The binding site on the NlpC/P60 family protein from Aestuariibius insulae poses a problem of mixed chemistry. Methionine, isoleucine, leucine and tryptophan side chains lie among charged residues and accessible backbone groups, so a binder has to cover nonpolar surface while accommodating polar atoms that would otherwise face water. The starting binder is a 74-residue miniprotein that meets this site mainly through four strands.

Target sequence: MWTADYIGWPFAEGGRSRAGIDCLGLYLLLNRERLGSTLPDLACTRAQAVRRRLVDAERAHWQAVDPVRIREGDLILMQAAGHLAHVGYAVDAVWMLHIEDDLGSRMARHGEHPIVSRIEGIYRYAA

Starting binder sequence: MDDDLRRRYGFRIAYARSDHFQAVSKRAGILFPYDYGRYYLMLDDGTLRPDSPEGRRLARYLFRLARRYLRRRR

All structures and outcomes described here are predictions from a structural model and have not been verified by experiment. Each design is made from the template, meaning the best binder so far, and is compared with it. Substitutions always refer to the binder.

## Design 1: Gln22→Leu/Pro33→Asp

Against the template, Gln22→Leu/Pro33→Asp is predicted to give a poorer binder. In the template, Gln22 on strand 2 lies against target Arg106 and Met107 and hydrogen-bonds to the Met107 backbone, while binder Pro33 on strand 3 rests on target Trp95. The variant cannot be placed reliably. Leucine cannot make that side-chain hydrogen bond, and aspartate brings charge to an aromatic surface, so either could be responsible. Neither is kept.

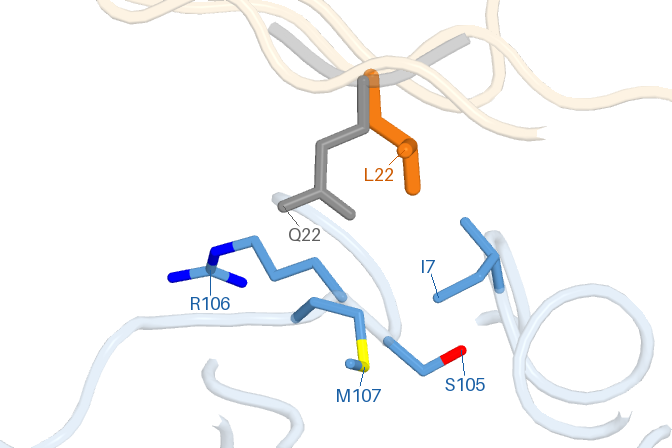
Gln22→Leu is overlaid on the template's pose, with the old side chain in gray, the new one in orange, and target Ile7, Ser105, Arg106 and Met107 in blue. Here and below, any dashes link polar atoms that lie close in one sampled model; the discussion ignores those that don't recur across predictions.

## Design 2: Gln22→Val/Leu43→Ile

If Gln22→Val/Leu43→Ile is introduced, the template is expected to remain the better binder. No dependable binding mode emerges. Binder Leu43 on strand 4 has no consistent contact with the target, which makes the loss of the glutamine amide the likelier cause, although the two substitutions are not separated.

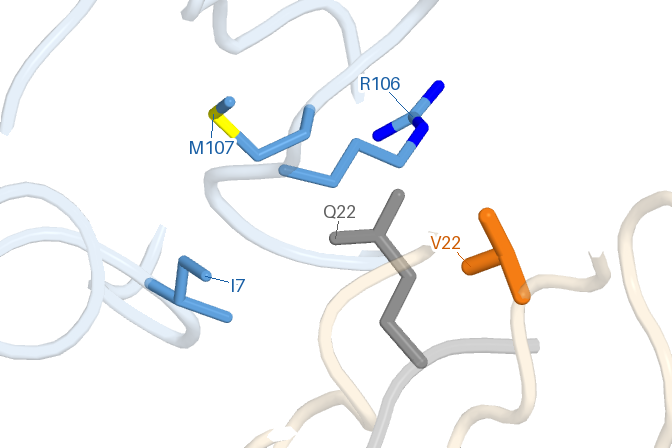
Gln22→Val is shown with target Ile7, Arg106 and Met107.

## Design 3: Lys26→Glu/Leu31→Phe/Asp35→Glu/Met42→Glu

The set Lys26→Glu/Leu31→Phe/Asp35→Glu/Met42→Glu underperforms the template in the prediction and is dropped. Binder Lys26 and Asp35 only graze the target, whereas Leu31 on strand 3 contacts target Met107 and binder Met42 on strand 4 contacts target Met1 and Trp95. The variant's placement is uncertain. A carboxylate in the nonpolar surroundings of position 42 is a plausible liability, but the other substitutions may contribute.

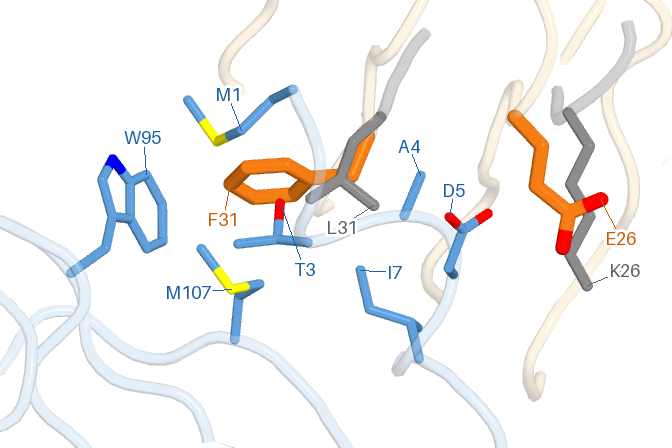
Leu31→Phe and Lys26→Glu appear with target residues including Ala4, Asp5, Ile7 and Met107.

## Design 4: Leu41→Ile/Met42→Leu

After Leu41→Ile/Met42→Leu, the binder is predicted to hold the target far more tightly, and it becomes the template. Binder position 41 makes no lasting contact before or after, and Leu42 sits against target Met1 and Trp95 as methionine did. Elsewhere, binder Tyr36 leaves target Pro114, and binder Arg38 loses its salt bridge to target Glu112.

These contacts do not explain the gain. Leucine has less flexibility to lose on binding than methionine, and β-branched isoleucine suits a strand, so the pair may hold strand 4 closer to its bound shape.

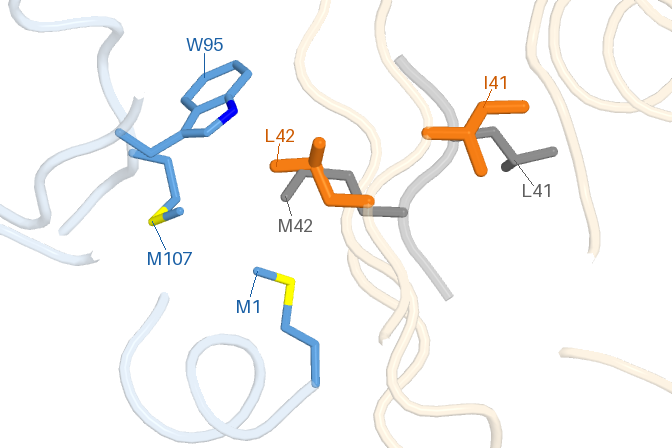
Met42→Leu and Leu41→Ile are shown with target Met1, Trp95 and Met107.

## Design 5: Tyr40→Trp

The binder is altered by Tyr40→Trp, and its modelled grip tightens. On strand 4, tyrosine lies against target Trp95 and Arg109 and hydrogen-bonds to the arginine. Tryptophan keeps both packing partners without the hydrogen bond. Its larger ring probably offers more surface to the target's indole and arginine side chain, enough to outweigh the lost polar contact. Trp40 is carried forward.

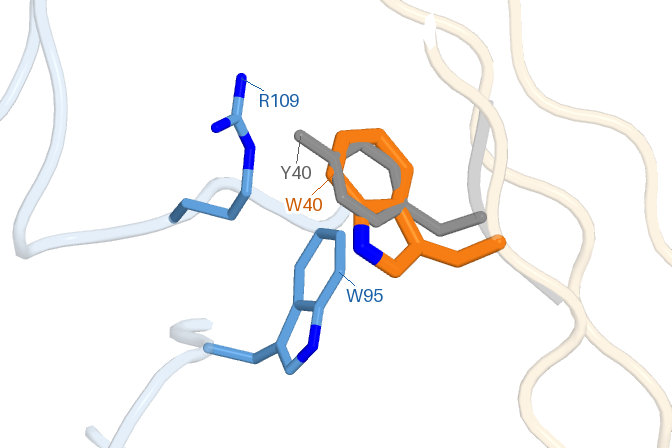
Tyr40→Trp is shown beside target Trp95 and Arg109.

## Design 6: Arg12→Met/Gln22→Glu

With Arg12→Met/Gln22→Glu, the binder is predicted to grip the target far worse, and the template stands. Both original residues hydrogen-bond to the target's backbone, Arg12 from strand 1 to target Ile7 and Gln22 to target Met107. The variant has no well-defined bound arrangement. Neither methionine nor ionized glutamate has a side-chain hydrogen-bond donor, so both links may be lost.

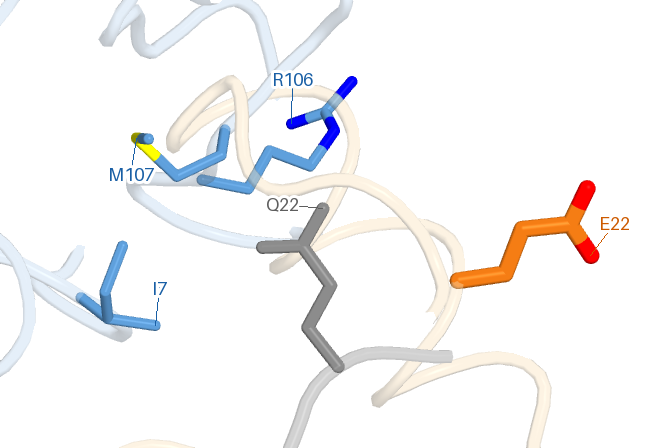
Gln22→Glu is overlaid on the template's pose near target Ile7, Arg106 and Met107.

## Design 7: Gln22→Asp

Relative to the template, Gln22→Asp is predicted to give a much poorer binder and is discarded. With no reliable pose, the explanation rests on the original contacts. Aspartate is shorter than glutamine and lacks its amide, so it probably cannot reproduce the bond to the backbone of target Met107. Any attraction to nearby target Arg106 appears insufficient to compensate.

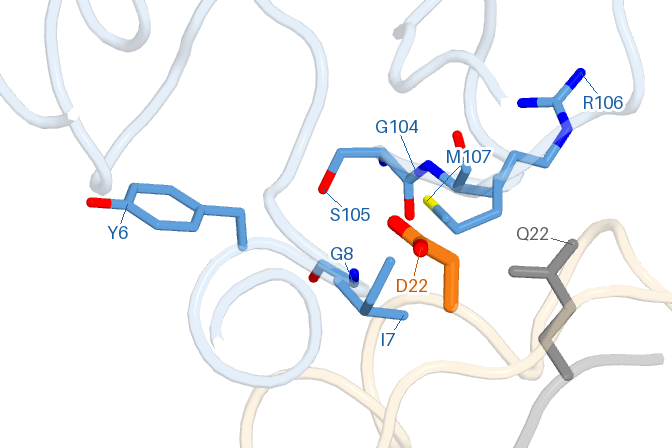
Gln22→Asp is overlaid on the template's pose among target residues including Ile7, Ser105, Arg106 and Met107.

## Design 8: Ala14→Glu/Pro33→Ile

Once Ala14→Glu/Pro33→Ile is made, the variant is expected to outperform the template, and it takes over that role. Binder Ile33 retains proline's contact with target Trp95 and also reaches Met107. On strand 1, Glu14 rests against target Ile7, which alanine only brushed. Binder Tyr15 gains contacts with target Asp101 and Gly104, including a hydrogen bond to the aspartate, while binder Arg12 loses its backbone hydrogen bond.

Isoleucine suits a strand better than proline and plausibly covers more of the nonpolar patch, but the gain belongs to the pair.

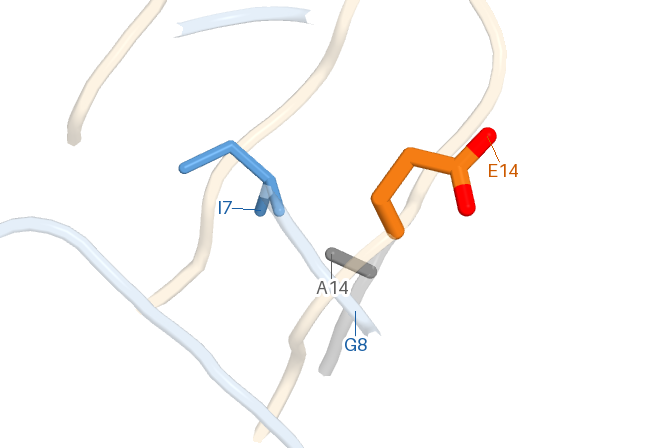
Ala14→Glu is shown with target Ile7 and Gly8.

## Design 9: Ile33→Asp/Trp40→Tyr

The pair Ile33→Asp/Trp40→Tyr falls far below the template in predicted binding and is not retained. Both original side chains contact target Trp95, with Ile33 also touching target Met107 and Trp40 touching target Arg109. No trustworthy pose is obtained. Tyrosine reverses an earlier gain, and aspartate would be costly to strip of water against this nonpolar patch, so both may contribute.

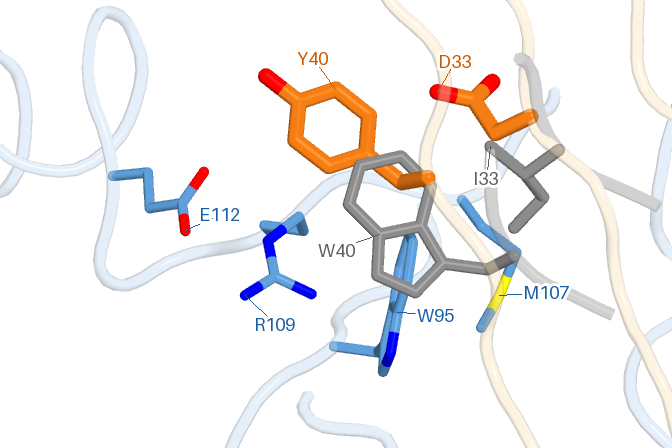
Trp40→Tyr and Ile33→Asp appear with target Trp95, Met107, Arg109 and Glu112.

## Design 10: Gln22→Glu

After Gln22→Glu alone, the binder is computed to hold the target far more loosely, leaving the template in place. Its position on the target is unresolved. Glutamate has nearly the shape of glutamine but replaces the neutral amide with a carboxylate. Size therefore seems insufficient here, and the likely requirement is an amide that can donate a hydrogen bond to the backbone of target Met107.

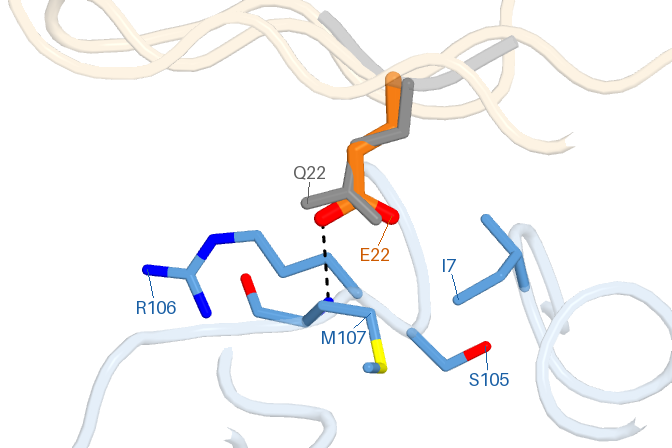
Gln22→Glu is shown with target Ile7, Ser105, Arg106 and Met107.

## Design 11: Glu14→Ala/Tyr15→Ile/Leu43→Gln/Phe63→Arg

The binder receives Glu14→Ala/Tyr15→Ile/Leu43→Gln/Phe63→Arg, which strengthens its predicted grip, and all four are carried forward. On strand 1, Ile15 gives up tyrosine's contacts with target Asp101, keeps Leu103, Gly104 and Arg106, and adds Ile7. Binder Ala14 also contacts target Ile7, so that contact does not need glutamate. Binder position 43 still only skims target Met1, and position 63 on helix 2 has no stable target contact.

Elsewhere, binder Asp44 gains a hydrogen bond to the backbone of target Met1 as binder Gly29 loses one, and binder Val24 loses contact with target Ile7. A better nonpolar fit at position 15 is one possible explanation, but no substitution is isolated.

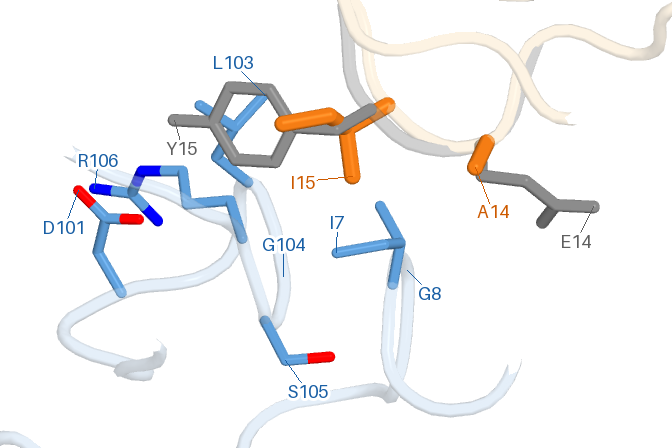
Tyr15→Ile and Glu14→Ala appear with target residues including Ile7, Asp101, Leu103, Gly104 and Arg106.

## Design 12: Leu42→Lys

With Leu42→Lys, the modelled grip is much worse, so leucine stays. Lysine still touches target Trp95 but exchanges Met1 for Met107, and binder Ile15 loses target Ile7 and Leu103. New polar contacts form, including a salt bridge from binder Arg17 to target Asp102 and a hydrogen bond from binder Arg12 to the backbone of target Ala4. They apparently cannot repay the lost packing and the cost of placing a charge among nonpolar groups.

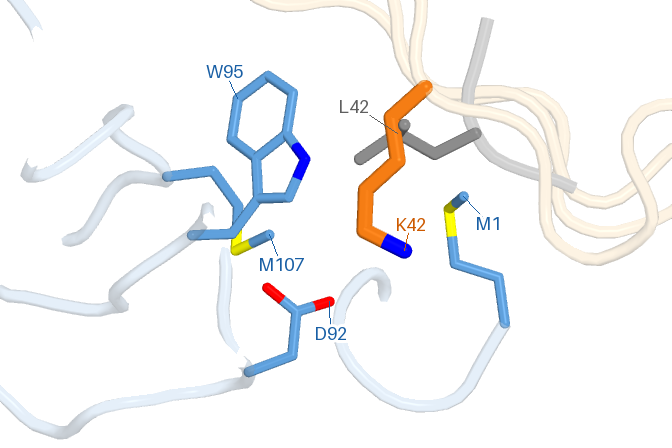
Leu42→Lys is shown with target Met1, Asp92, Trp95 and Met107.

## Design 13: Arg12→Trp

Compared with the template, Arg12→Trp is predicted to yield a far weaker binder and is set aside. In this template Arg12 makes only glancing contact with target Ala4 and Ile7, and the variant cannot be positioned with confidence. The contacts do not account for so large a loss. The rigid indole may crowd the interface or disturb strand 1.

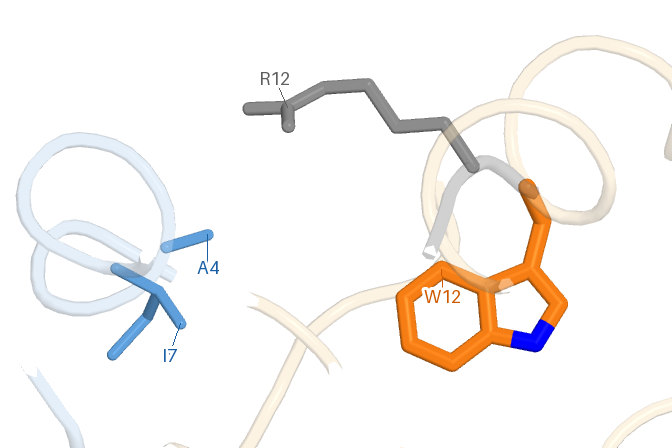
Arg12→Trp is overlaid on the template's pose beside target Ala4 and Ile7.

## Design 14: Ile15→Val/Leu31→Glu

If Ile15→Val/Leu31→Glu is applied, the template is expected to remain the better binder by a wide margin. Binder Val15 keeps only target Arg106, losing Ile7, Leu103 and Gly104. Binder Glu31 retains leucine's contact with target Ile7 and adds Met1, Thr3 and Ala4, with hydrogen bonds to Thr3 and the Ala4 backbone. Partial burial of the carboxylate may cost more than these bonds return, and the thinner packing at position 15 may add to the loss.

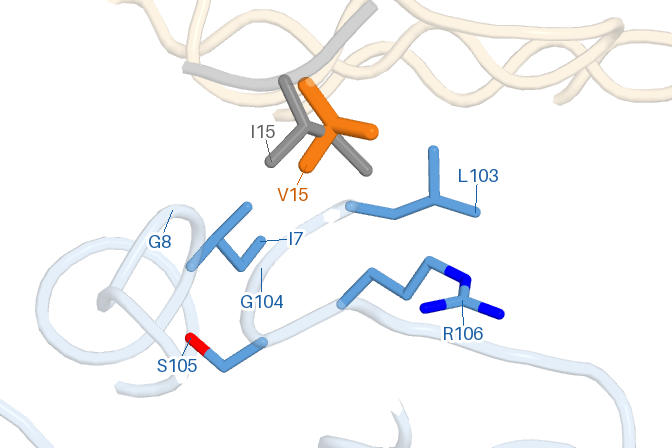
Ile15→Val is shown with target residues including Ile7, Leu103, Gly104 and Arg106.

## Design 15: Ile15→Tyr/Leu42→Tyr

The combination Ile15→Tyr/Leu42→Tyr greatly underperforms the template in computed binding and is dropped. Binder Tyr15 keeps target Leu103, Gly104 and Arg106 but loses Ile7. Binder Tyr42 stays against target Met1 and replaces packing on Trp95 with a hydrogen bond to it. Added contacts from binder Leu31 to target Met1 and binder Tyr36 to target Pro114 do not compensate. Compact aliphatic side chains probably fit better at one or both positions.

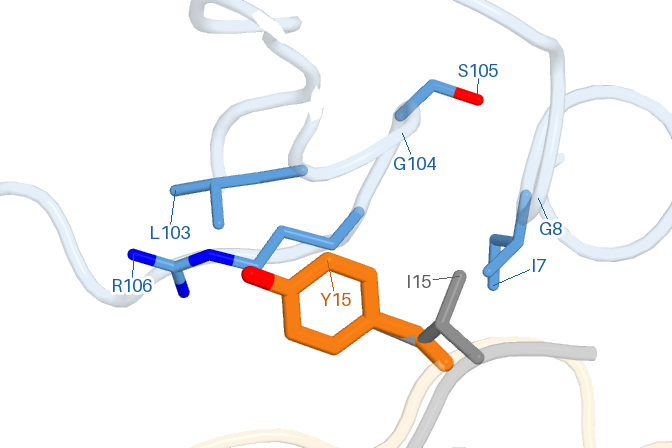
Ile15→Tyr is shown with target residues including Ile7, Leu103, Gly104 and Arg106.

## Design 16: Ile15→Val

After Ile15→Val alone, the binder is predicted to hold the target about as tightly as the template, which is retained. Valine keeps target Leu103 and Gly104 but loses Ile7 and Arg106, suggesting that position 15 can spare some contact. By inference, the large loss in design 14 stems mainly from Leu31→Glu, alone or in combination with valine.

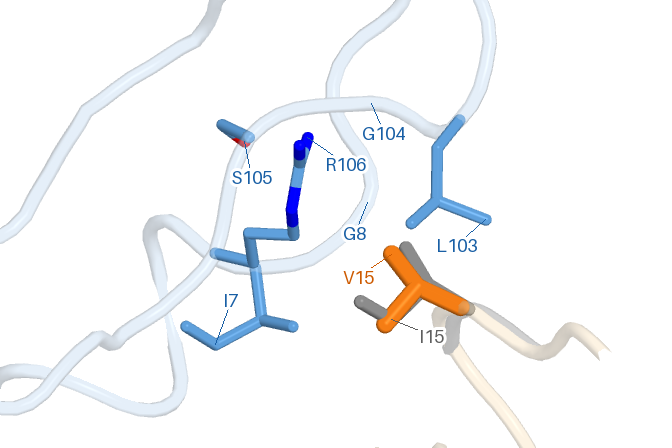
Ile15→Val appears with target Ile7, Gly8, Leu103, Gly104, Ser105 and Arg106.

## The resulting binder

The best binder overall is design 11, which has a confidently modelled interface and is predicted to bind far better than the start. Its net substitutions are Tyr15→Ile/Pro33→Ile/Tyr40→Trp/Leu41→Ile/Met42→Leu/Leu43→Gln/Phe63→Arg.

Final binder sequence: MDDDLRRRYGFRIAIARSDHFQAVSKRAGILFIYDYGRYWILQDDGTLRPDSPEGRRLARYLRRLARRYLRRRR

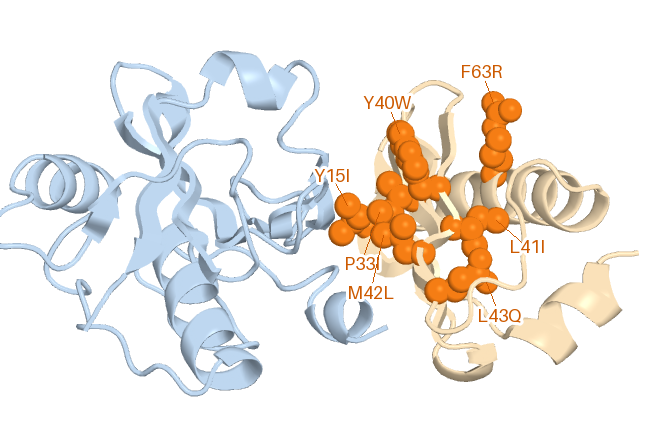
The whole final complex is shown with the target in pale blue, the binder in pale orange, and side chains that differ from the start as orange spheres.

The predictions favor nonpolar coverage of target Trp95 and its neighbors Met1 and Met107, supplied by isoleucine at binder position 33, tryptophan at 40 and leucine at 42. They also favor aliphatic residues around target Ile7 and Leu103, with isoleucine or valine at binder position 15 and leucine at 31. The clearest polar preference is for binder Gln22, which bonds to the backbone of target Met107, and every design that replaces it fares worse. Binder Asp44 adds a bond to the backbone of target Met1, although its importance is untested.

The predictions disfavor acidic residues at binder position 22, lysine at 42 and tryptophan at 12. Less directly, from combined substitutions, they argue against carboxylates at 31, 33 and 42 and tyrosine at 42. On this target, added hydrogen bonds and salt bridges are not expected to make up for poorer nonpolar packing or a buried charge.